# Nanobody design against a bacterial DUF4258 domain-containing protein

Target sequence: MKSGMSREQVRSILRNPDLSTVAVLPKSPFFGPQESLVHFLKPGTSFEEWQYTDGGTIYLVWFCGAKEEPRESWRVVTKFSYPKGVVF

Starting nanobody, numbered sequentially like the target: QVQLQESGGGLVQAGGSLRLSCKASGITVSELWMTWYRQAPGKERELVALISLFGRTATVDSVKGRFTISRDNVQNTVYLEMNNLKPEDTAVYYCNAQDVRRDKEYWGQGTQVTVSS

In silico complex, binder last:
């Protein structure tokens, strides 16, 4: 699973996400997996997060696109994983 | 080539202290999520502590108040300070790093910590 993949490509490799949310990247600093997005996105940018749980690990995949682009056309920015049970 | 090298493990009596080091090469630790895990014989690998990109930390309840994770950007090293060690802390301790820019995850080879009663 790579940067630039479509939503359909991610589903075919993995599965439907266990959770899907849309959020806005907050201004730094903050605490959470979304810290990883500051390398790619400016504060105030909208993104979609897909979450998967597999064993003791939480996997996150983030999608973003241009401001006026329909969300269904957004592409993978990056991914991240962390142990289940971490509280941010 | 990115490498993580743990050190600082050993045999210590209960109540004692150790400091583990995870030295990174080929990448800058300030750009990584760094996590310490541990694995005791016959058990699954479990989270111990993490330090985020912005330097925020979390620890599991079983070690809260006893273990502290920190980062030294000059030495390019992450530490796990372990105080008031107990026999149940006996395990191999591994450092883990996630490099979101390279889309890579790295593991060290581990360092043994043995706490005798």
């Amino acid at each position: 699973m790579k940067s630039g993949m479509s939503r359909e490509q991610v589903r075919s490799i993995l599965r439907n996400p266990d959770l899907s949310t849309v959020a806005v990247l907050p201004k730094s600093p903050f605490f959470g997996p979304q810290e990883s997005l500051v390398h790619f996105l400016k504060p105030g940018t909208s993104f979609e997060e897909w979450q998967y749980t597999d064993g003791g690990t939480i996997y996150l995949v983030w999608f973003c696109g241009a401001k006026e682009e329909p969300r269904e056309s957004w592409r993978v920015v990056t991914k991240f994983s962390y142990p289940k049970g971490v509280v941010f | 080539q990115v490498q993580l090298q743990e050190s600082g493990g050993g045999l210590v009596q209960a109540g004692g202290s150790l400091r583990l080091s995870c030295k990174a090469s080929g990448i800058t630790v300030s750009e990584l999520w760094m996590t310490w895990y541990r694995q005791a014989p016959g058990k699954e690998r479990e989270l111990v502590a993490l330090i985020s990109l912005f330097g925020r930390t979390a620890t599991v309840d079983s070690v809260k108040g006893r273990f502290t994770i920190s980062r030294d950007n000059v030495q390019n090293t992450v530490y796990l300070e372990m105080n008031n060690l107990k026999p149940e802390d006996t395990a191999v301790y591994y450092c883990n790093a996630q490099d979101v820019r390279r889309d890579k995850e790295y593991w060290g080879q581990g360092t043994q910590v043995t706490v005798s009663s």

All structures and outcomes here are computed predictions, and none is an experimental measurement.

## The CDR2 loop and its surroundings

Binder L50 rests against target F31 and V86. Binder F54 lies against target S28, P29, F30, E35 and V38, with a backbone hydrogen bond to E35. Would L50F with F54I be expected to tighten or loosen the grip on the target?

Prediction: Loosen it, by a lot. The variant has no reliably modelled position on the target, so contacts cannot explain the loss or assign it to either change. The starting design remains the running best.

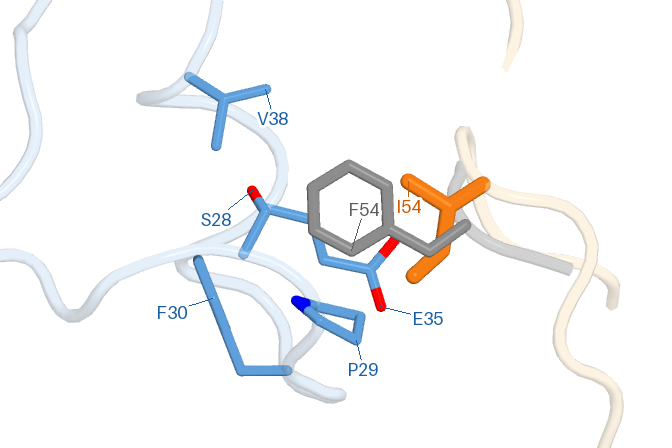
F54I beside target S28, P29, F30, E35 and V38, with the old side chain gray, the new one orange and target residues blue. Throughout, dashed lines are the polar contacts of just the one model drawn; the discussion ignores those that don't recur across predictions.

Does F54T alone, replacing that same ring beside target S28, P29, F30, E35 and V38, make a better, worse or equivalent predicted binder?

Prediction: Better binder. T54 keeps the backbone hydrogen bond to target E35 and adds one through its side chain. Binder W33 and R101 gain hydrogen bonds to target S36 and H39 respectively, while binder L53 loses its hold on E35. A smaller residue probably suits the space beside this charged glutamate better than a bulky ring. F54T is carried forward.

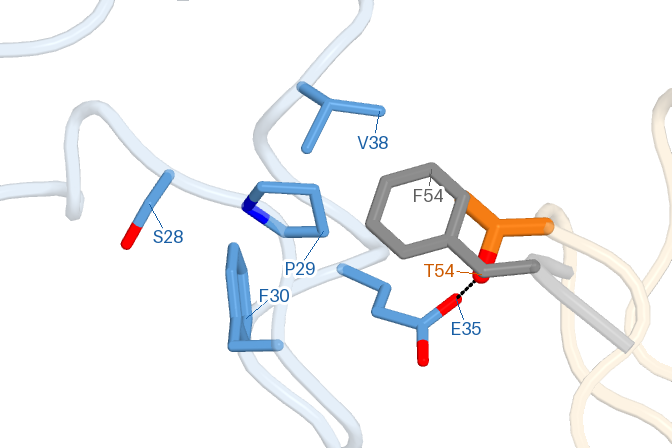
F54T with target S28, P29, F30, E35 and V38.

Binder L53 now only grazes target E35, S36 and H39. In CDR3, binder V100 touches target S36 and makes a backbone hydrogen bond to T78. How does a variant with L53Y and V100G fare against the running best?

Prediction: It fares far worse. Y53 meets target E35, S36 and F80 and hydrogen-bonds to S36, while binder W33 loses its own bond to that serine. G100 only brushes target F40 and T78, without the backbone bond. Competition for S36 and a more flexible CDR3 are both plausible causes.

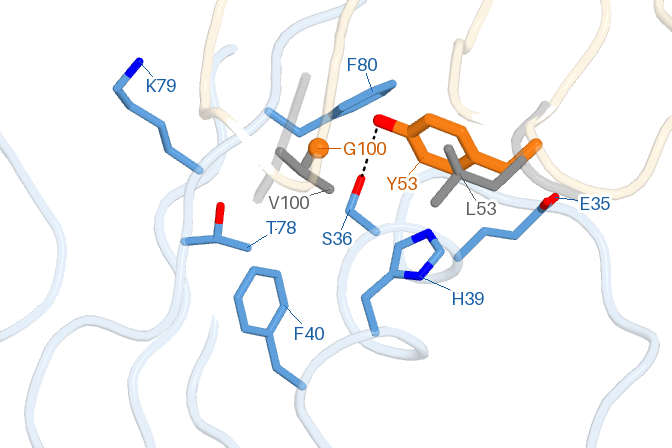
L53Y and V100G with target residues including E35, S36, F40, T78 and F80.

Binder T54 hydrogen-bonds to target E35, and binder R56 leans on target F31. Is the target predicted to be held more firmly with T54R and R56Y?

Prediction: No, less firmly. Both new side chains reach target F30, and Y56 keeps the F31 contact. R54 retains the backbone bond to target E35 but forms no salt bridge, despite their opposite charges. Added bulk may be unwelcome here, though the two changes cannot be judged separately.

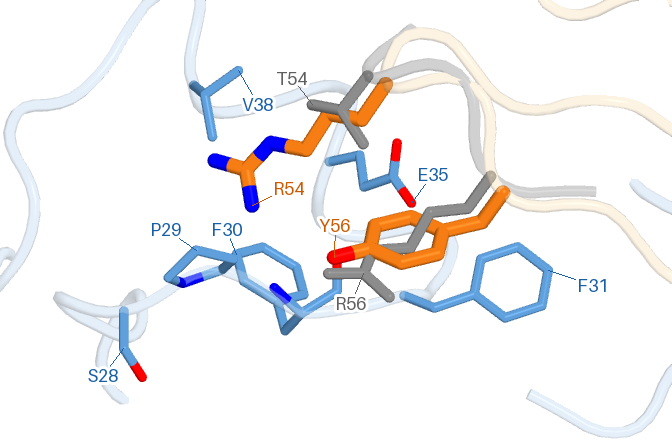
T54R and R56Y with target residues including F30, F31 and E35.

## CDR3 near target K79

Binder D103 sits against target K79 and forms a salt bridge with it. Would D103W tighten or loosen the modelled grip?

Prediction: Tighten it. W103 still touches K79 and extends across target M1, K2, S3, V76 and T78. The broad indole ring probably buries enough surface between the target's N-terminus and strand to outweigh the salt bridge, since charge pairs often contribute little when water can reach them. D103W joins the running best.

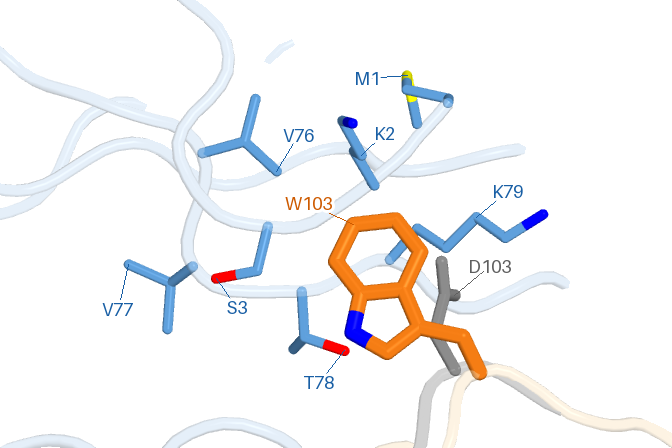
D103W with target M1, K2, S3, V76, V77, T78 and K79.

## The loops facing target F31 to F40

Binder E31, in CDR1, lies at the edge of contact with target H39, and binder L53 now rests on target S36. Do E31Q and L53Q give a better, worse or equivalent predicted binder?

Prediction: Worse binder. Q31 stays marginal, while Q53 touches target E35 and hydrogen-bonds to S36. Binder W33 loses its S36 bond, just as in the variant containing L53Y. The repetition suggests that a hydrogen-bonding side chain at 53 displaces a useful partner, although neither variant isolates this effect.

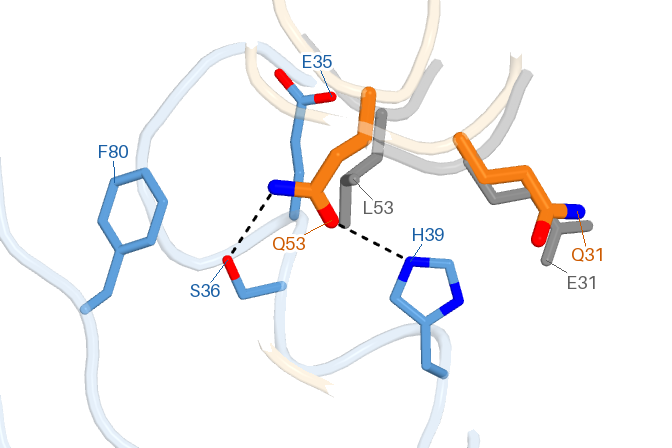
L53Q and E31Q with target E35, S36, H39 and F80.

Binder R56 lies along target F30 and F31, and binder A58 also touches F31. How does the variant with R56G and A58I compare with the running best?

Prediction: It fares better. G56 keeps only a trace of contact with target F31, but I58 reaches F31, V86 and F88 together. Binder W33 gains contact with target E35, and binder L53 regains its backbone bond to it. Isoleucine plausibly fills a hydrophobic patch that alanine cannot span, and glycine may help the loop settle. Both changes are kept, with the credit undivided.

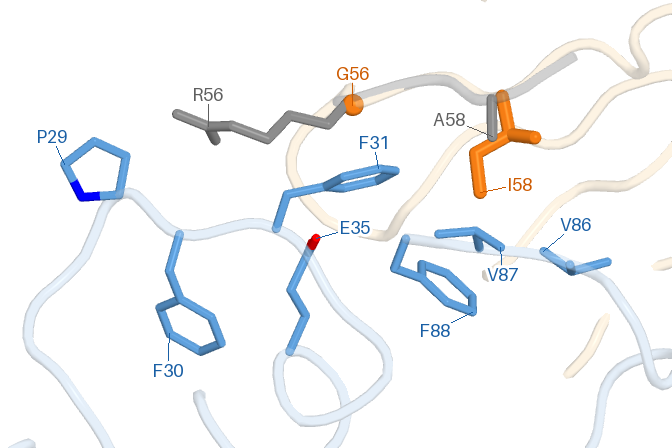
A58I and R56G with target residues including F30, F31, V86 and F88.

Between those positions, binder T57 makes only glancing contact with target F31. Is T57L expected to leave the target more firmly bound?

Prediction: No, about as firmly. L57 is just as peripheral to F31, so its added hydrophobic surface probably finds nothing to cover. The running best keeps T57.

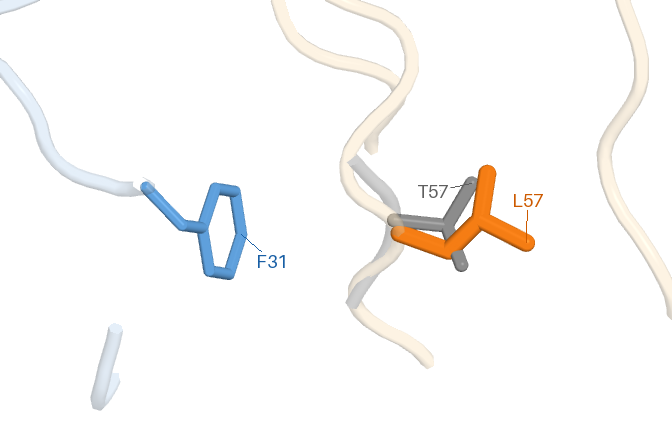
T57L with target F31.

Binder S52 touches target F31 and hydrogen-bonds to E35, while binder R101 lies against target F40. Would S52Q with R101N tighten or loosen the predicted grip?

Prediction: Loosen it, sharply. Q52 touches target F31 and E35 but trades the E35 hydrogen bond for bonds to the backbone of F30 and G32. N101 hardly reaches target H39 and F40, and binder W33 loses its E35 contact. Glutamine may be too long for its site and asparagine too short, and either could drive the loss.

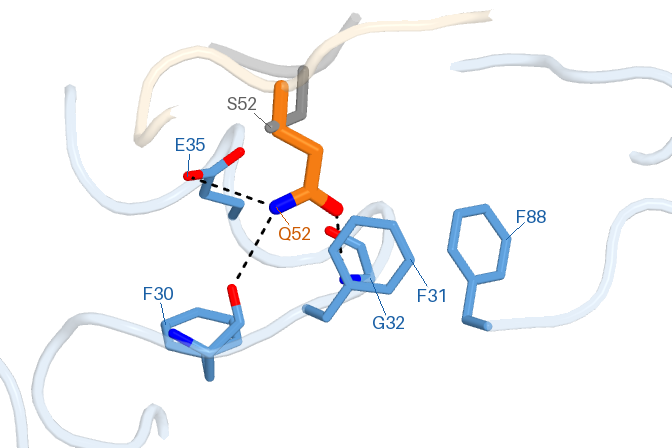
S52Q with target F30, F31, G32, E35 and F88.

## The base of CDR2 and the edge of CDR1

In the running best, binder L50 only skims target F88. Is the L50M variant a better, worse or equivalent predicted binder?

Prediction: Equivalent. The flexible methionine settles against target F80 and F88, but binder L53 loses its packing and backbone bond with target E35. The gains and losses may cancel, and L50 stays.

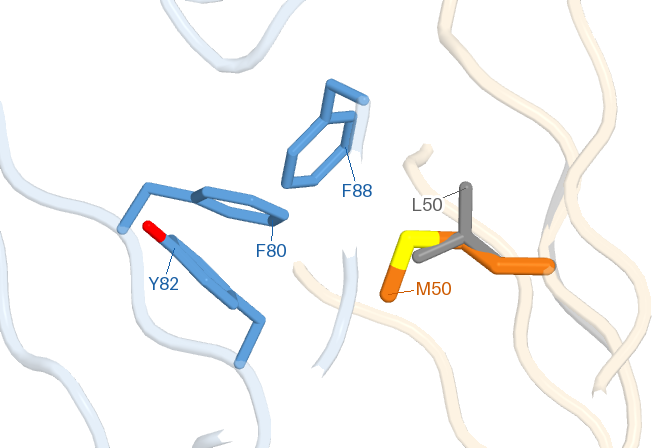
L50M with target F80, Y82 and F88.

Binder E31 now has no lasting contact with the target, and binder L50 has just its light touch on target F88. How does shortening both, with E31D and L50V, fare?

Prediction: It fares worse. D31 merely grazes target H39, and V50 makes no stable contact. Binder L53 loses its backbone bond to target E35, while binder I58 and R101 part from target V86 and F40 respectively. Valine may leave a gap that unsettles the interface, though E31D could contribute.

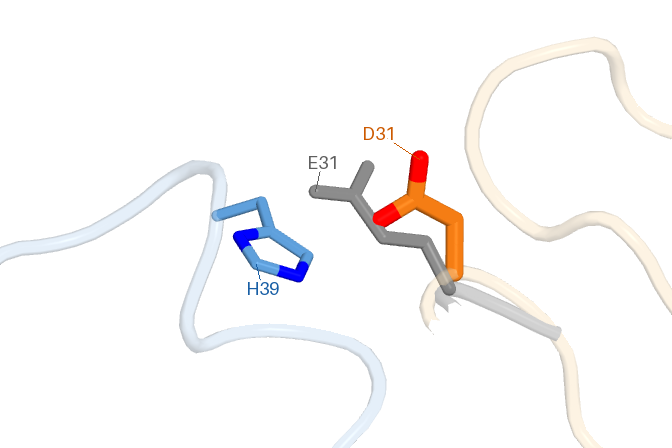
E31D with target H39.

Does L50S alone, putting a small polar group in place of the binder leucine near target F88, give a firmer predicted hold?

Prediction: No, a less firm one. S50 has no consistent target contact. Binder W33 picks up target F31, but binder L53 loses its backbone bond to target E35, and binder V100 its packing against target T78. Leucine probably helps support the surrounding interface even when its direct contact is slight.

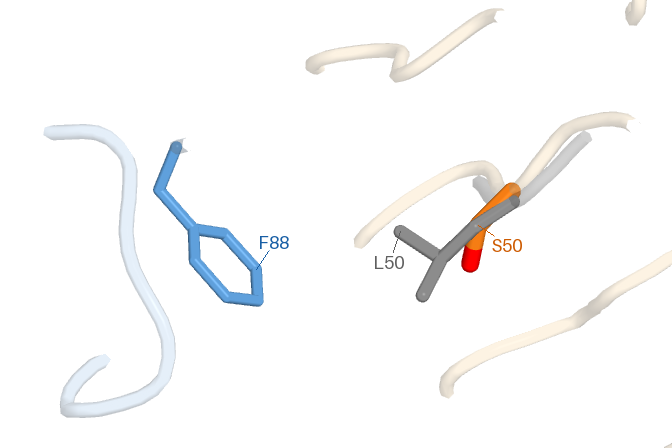
L50S with target F88.

## CDR2 from tip to base

Binder L32 makes no sustained target contact, while binder T54 touches target E35 and bonds to it through both backbone and side chain. Would L32V with T54G tighten or loosen the computed grip?

Prediction: Tighten it. V32 remains out of contact, and G54 keeps only the backbone bond. Binder W33 and L53 lose their E35 contacts, but binder L47, L50 and V100 gain packing against target V86, F88 and F80 respectively. Glycine may let the binder sit closer to this hydrophobic surface, or V32 may act indirectly. The threonine hydroxyl appears dispensable in this setting, and both changes are carried forward.

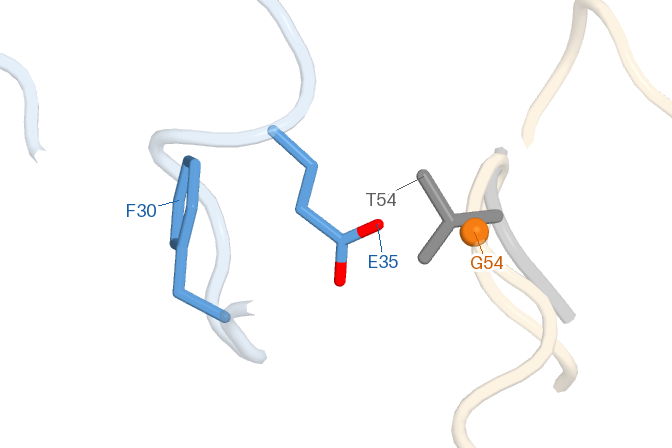
T54G with target F30 and E35.

Binder I58 nestles against target F31, V86 and F88. Does I58V make a better, worse or equivalent predicted binder?

Prediction: Equivalent. V58 reaches the same residues, suggesting that a slightly smaller branched hydrophobic side chain covers this patch adequately. The running best retains I58.

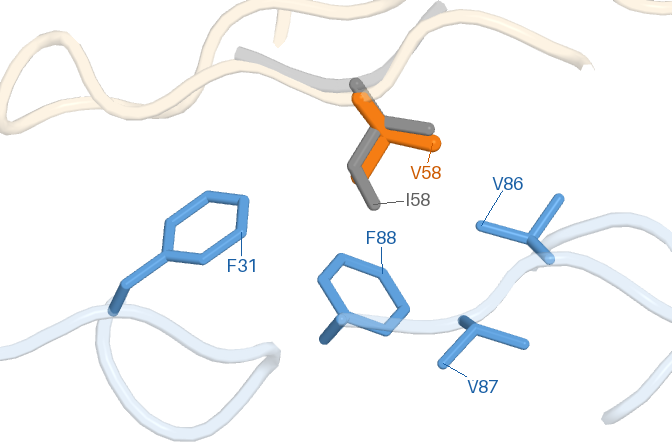
I58V with target F31, V86, V87 and F88.

Binder L50 now sits against target F88, and binder T57 still only brushes target F31. How does the variant with L50F and T57S fare?

Prediction: It fares worse. S57 remains peripheral. F50 touches target V86 as well as F88, but binder L47 and I58 both lose V86, and binder Y37 loses target P83. The ring may crowd out its neighbours, although an effect of T57S cannot be excluded.

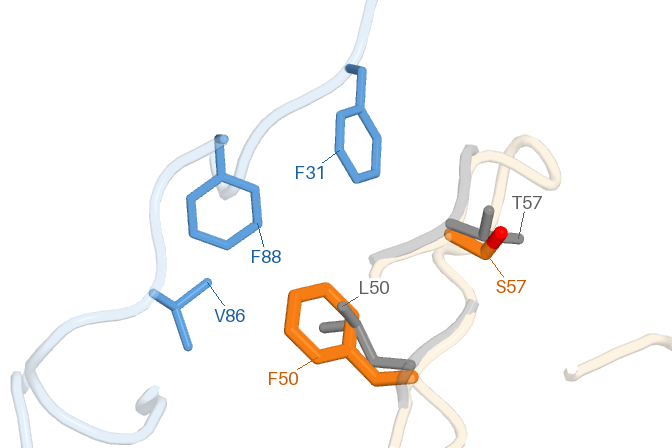
L50F and T57S with target F31, V86 and F88.

With L50Y alone replacing the binder leucine that meets target F88, is the target predicted to be bound more firmly?

Prediction: No, far less firmly. Y50 leaves F88 for target Y82, P83 and V86. Binder L47 loses target V86, and binder V100 loses target F80. A rigid ring with a polar tip probably fits poorly in a space suited to leucine or methionine, and L50 stays.

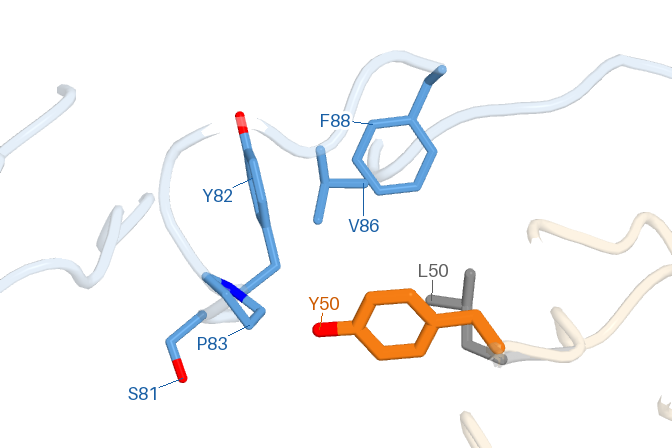
L50Y with target S81, Y82, P83, V86 and F88.

## The whole interface

The best design overall carries L32V, F54G (by way of threonine), R56G, A58I and D103W. It is predicted to bind far better than the starting nanobody, with a confidently modelled interface.

Final sequence: QVQLQESGGGLVQAGGSLRLSCKASGITVSEVWMTWYRQAPGKERELVALISLGGGTITVDSVKGRFTISRDNVQNTVYLEMNNLKPEDTAVYYCNAQDVRRWKEYWGQGTQVTVSS

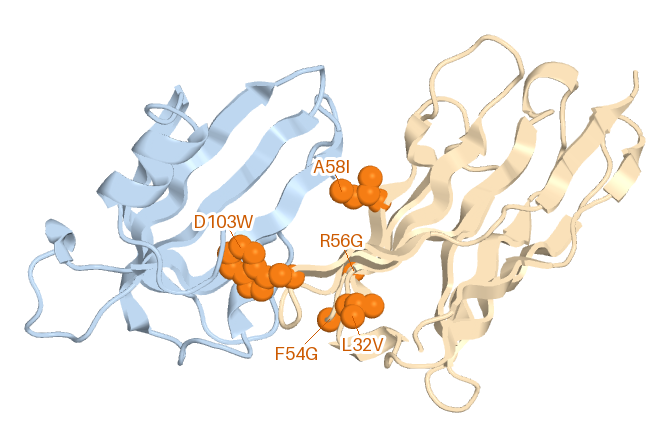
The final complex, with the target pale blue, the binder pale orange and side chains that differ from the start as orange spheres.

What does this target want from a binder?

The predictions favor well-fitted hydrophobic cover for target F31, F80, P83, V86 and F88. Binder position 58 does well with isoleucine or valine, and position 50 with leucine or methionine. Binder W33, Y37, L47 and Q98 also meet this surface, with W33 hydrogen-bonding to target S36 and Q98 to the backbone of target S81, though no variant tests alternatives to them.

Near target E35, the favored CDR2 is compact: S52 supplies a side-chain hydrogen bond, a small residue at 54 supplies a backbone bond, and glycine occupies 56. In CDR3, the predictions favor tryptophan at 103, spanning the target's N-terminus and the strand around T78. They also retain binder V100, backbone-bonded to T78, and R101, against target H39 and F40.

The predictions argue against small polar or aromatic residues at binder position 50. With less certainty, because the evidence comes from paired changes, they discourage bulk at 52 and 54, side chains at 53 that compete for target S36, and shortening binder 100 or 101. A new contact can come with weaker predicted binding when neighbouring residues lose theirs.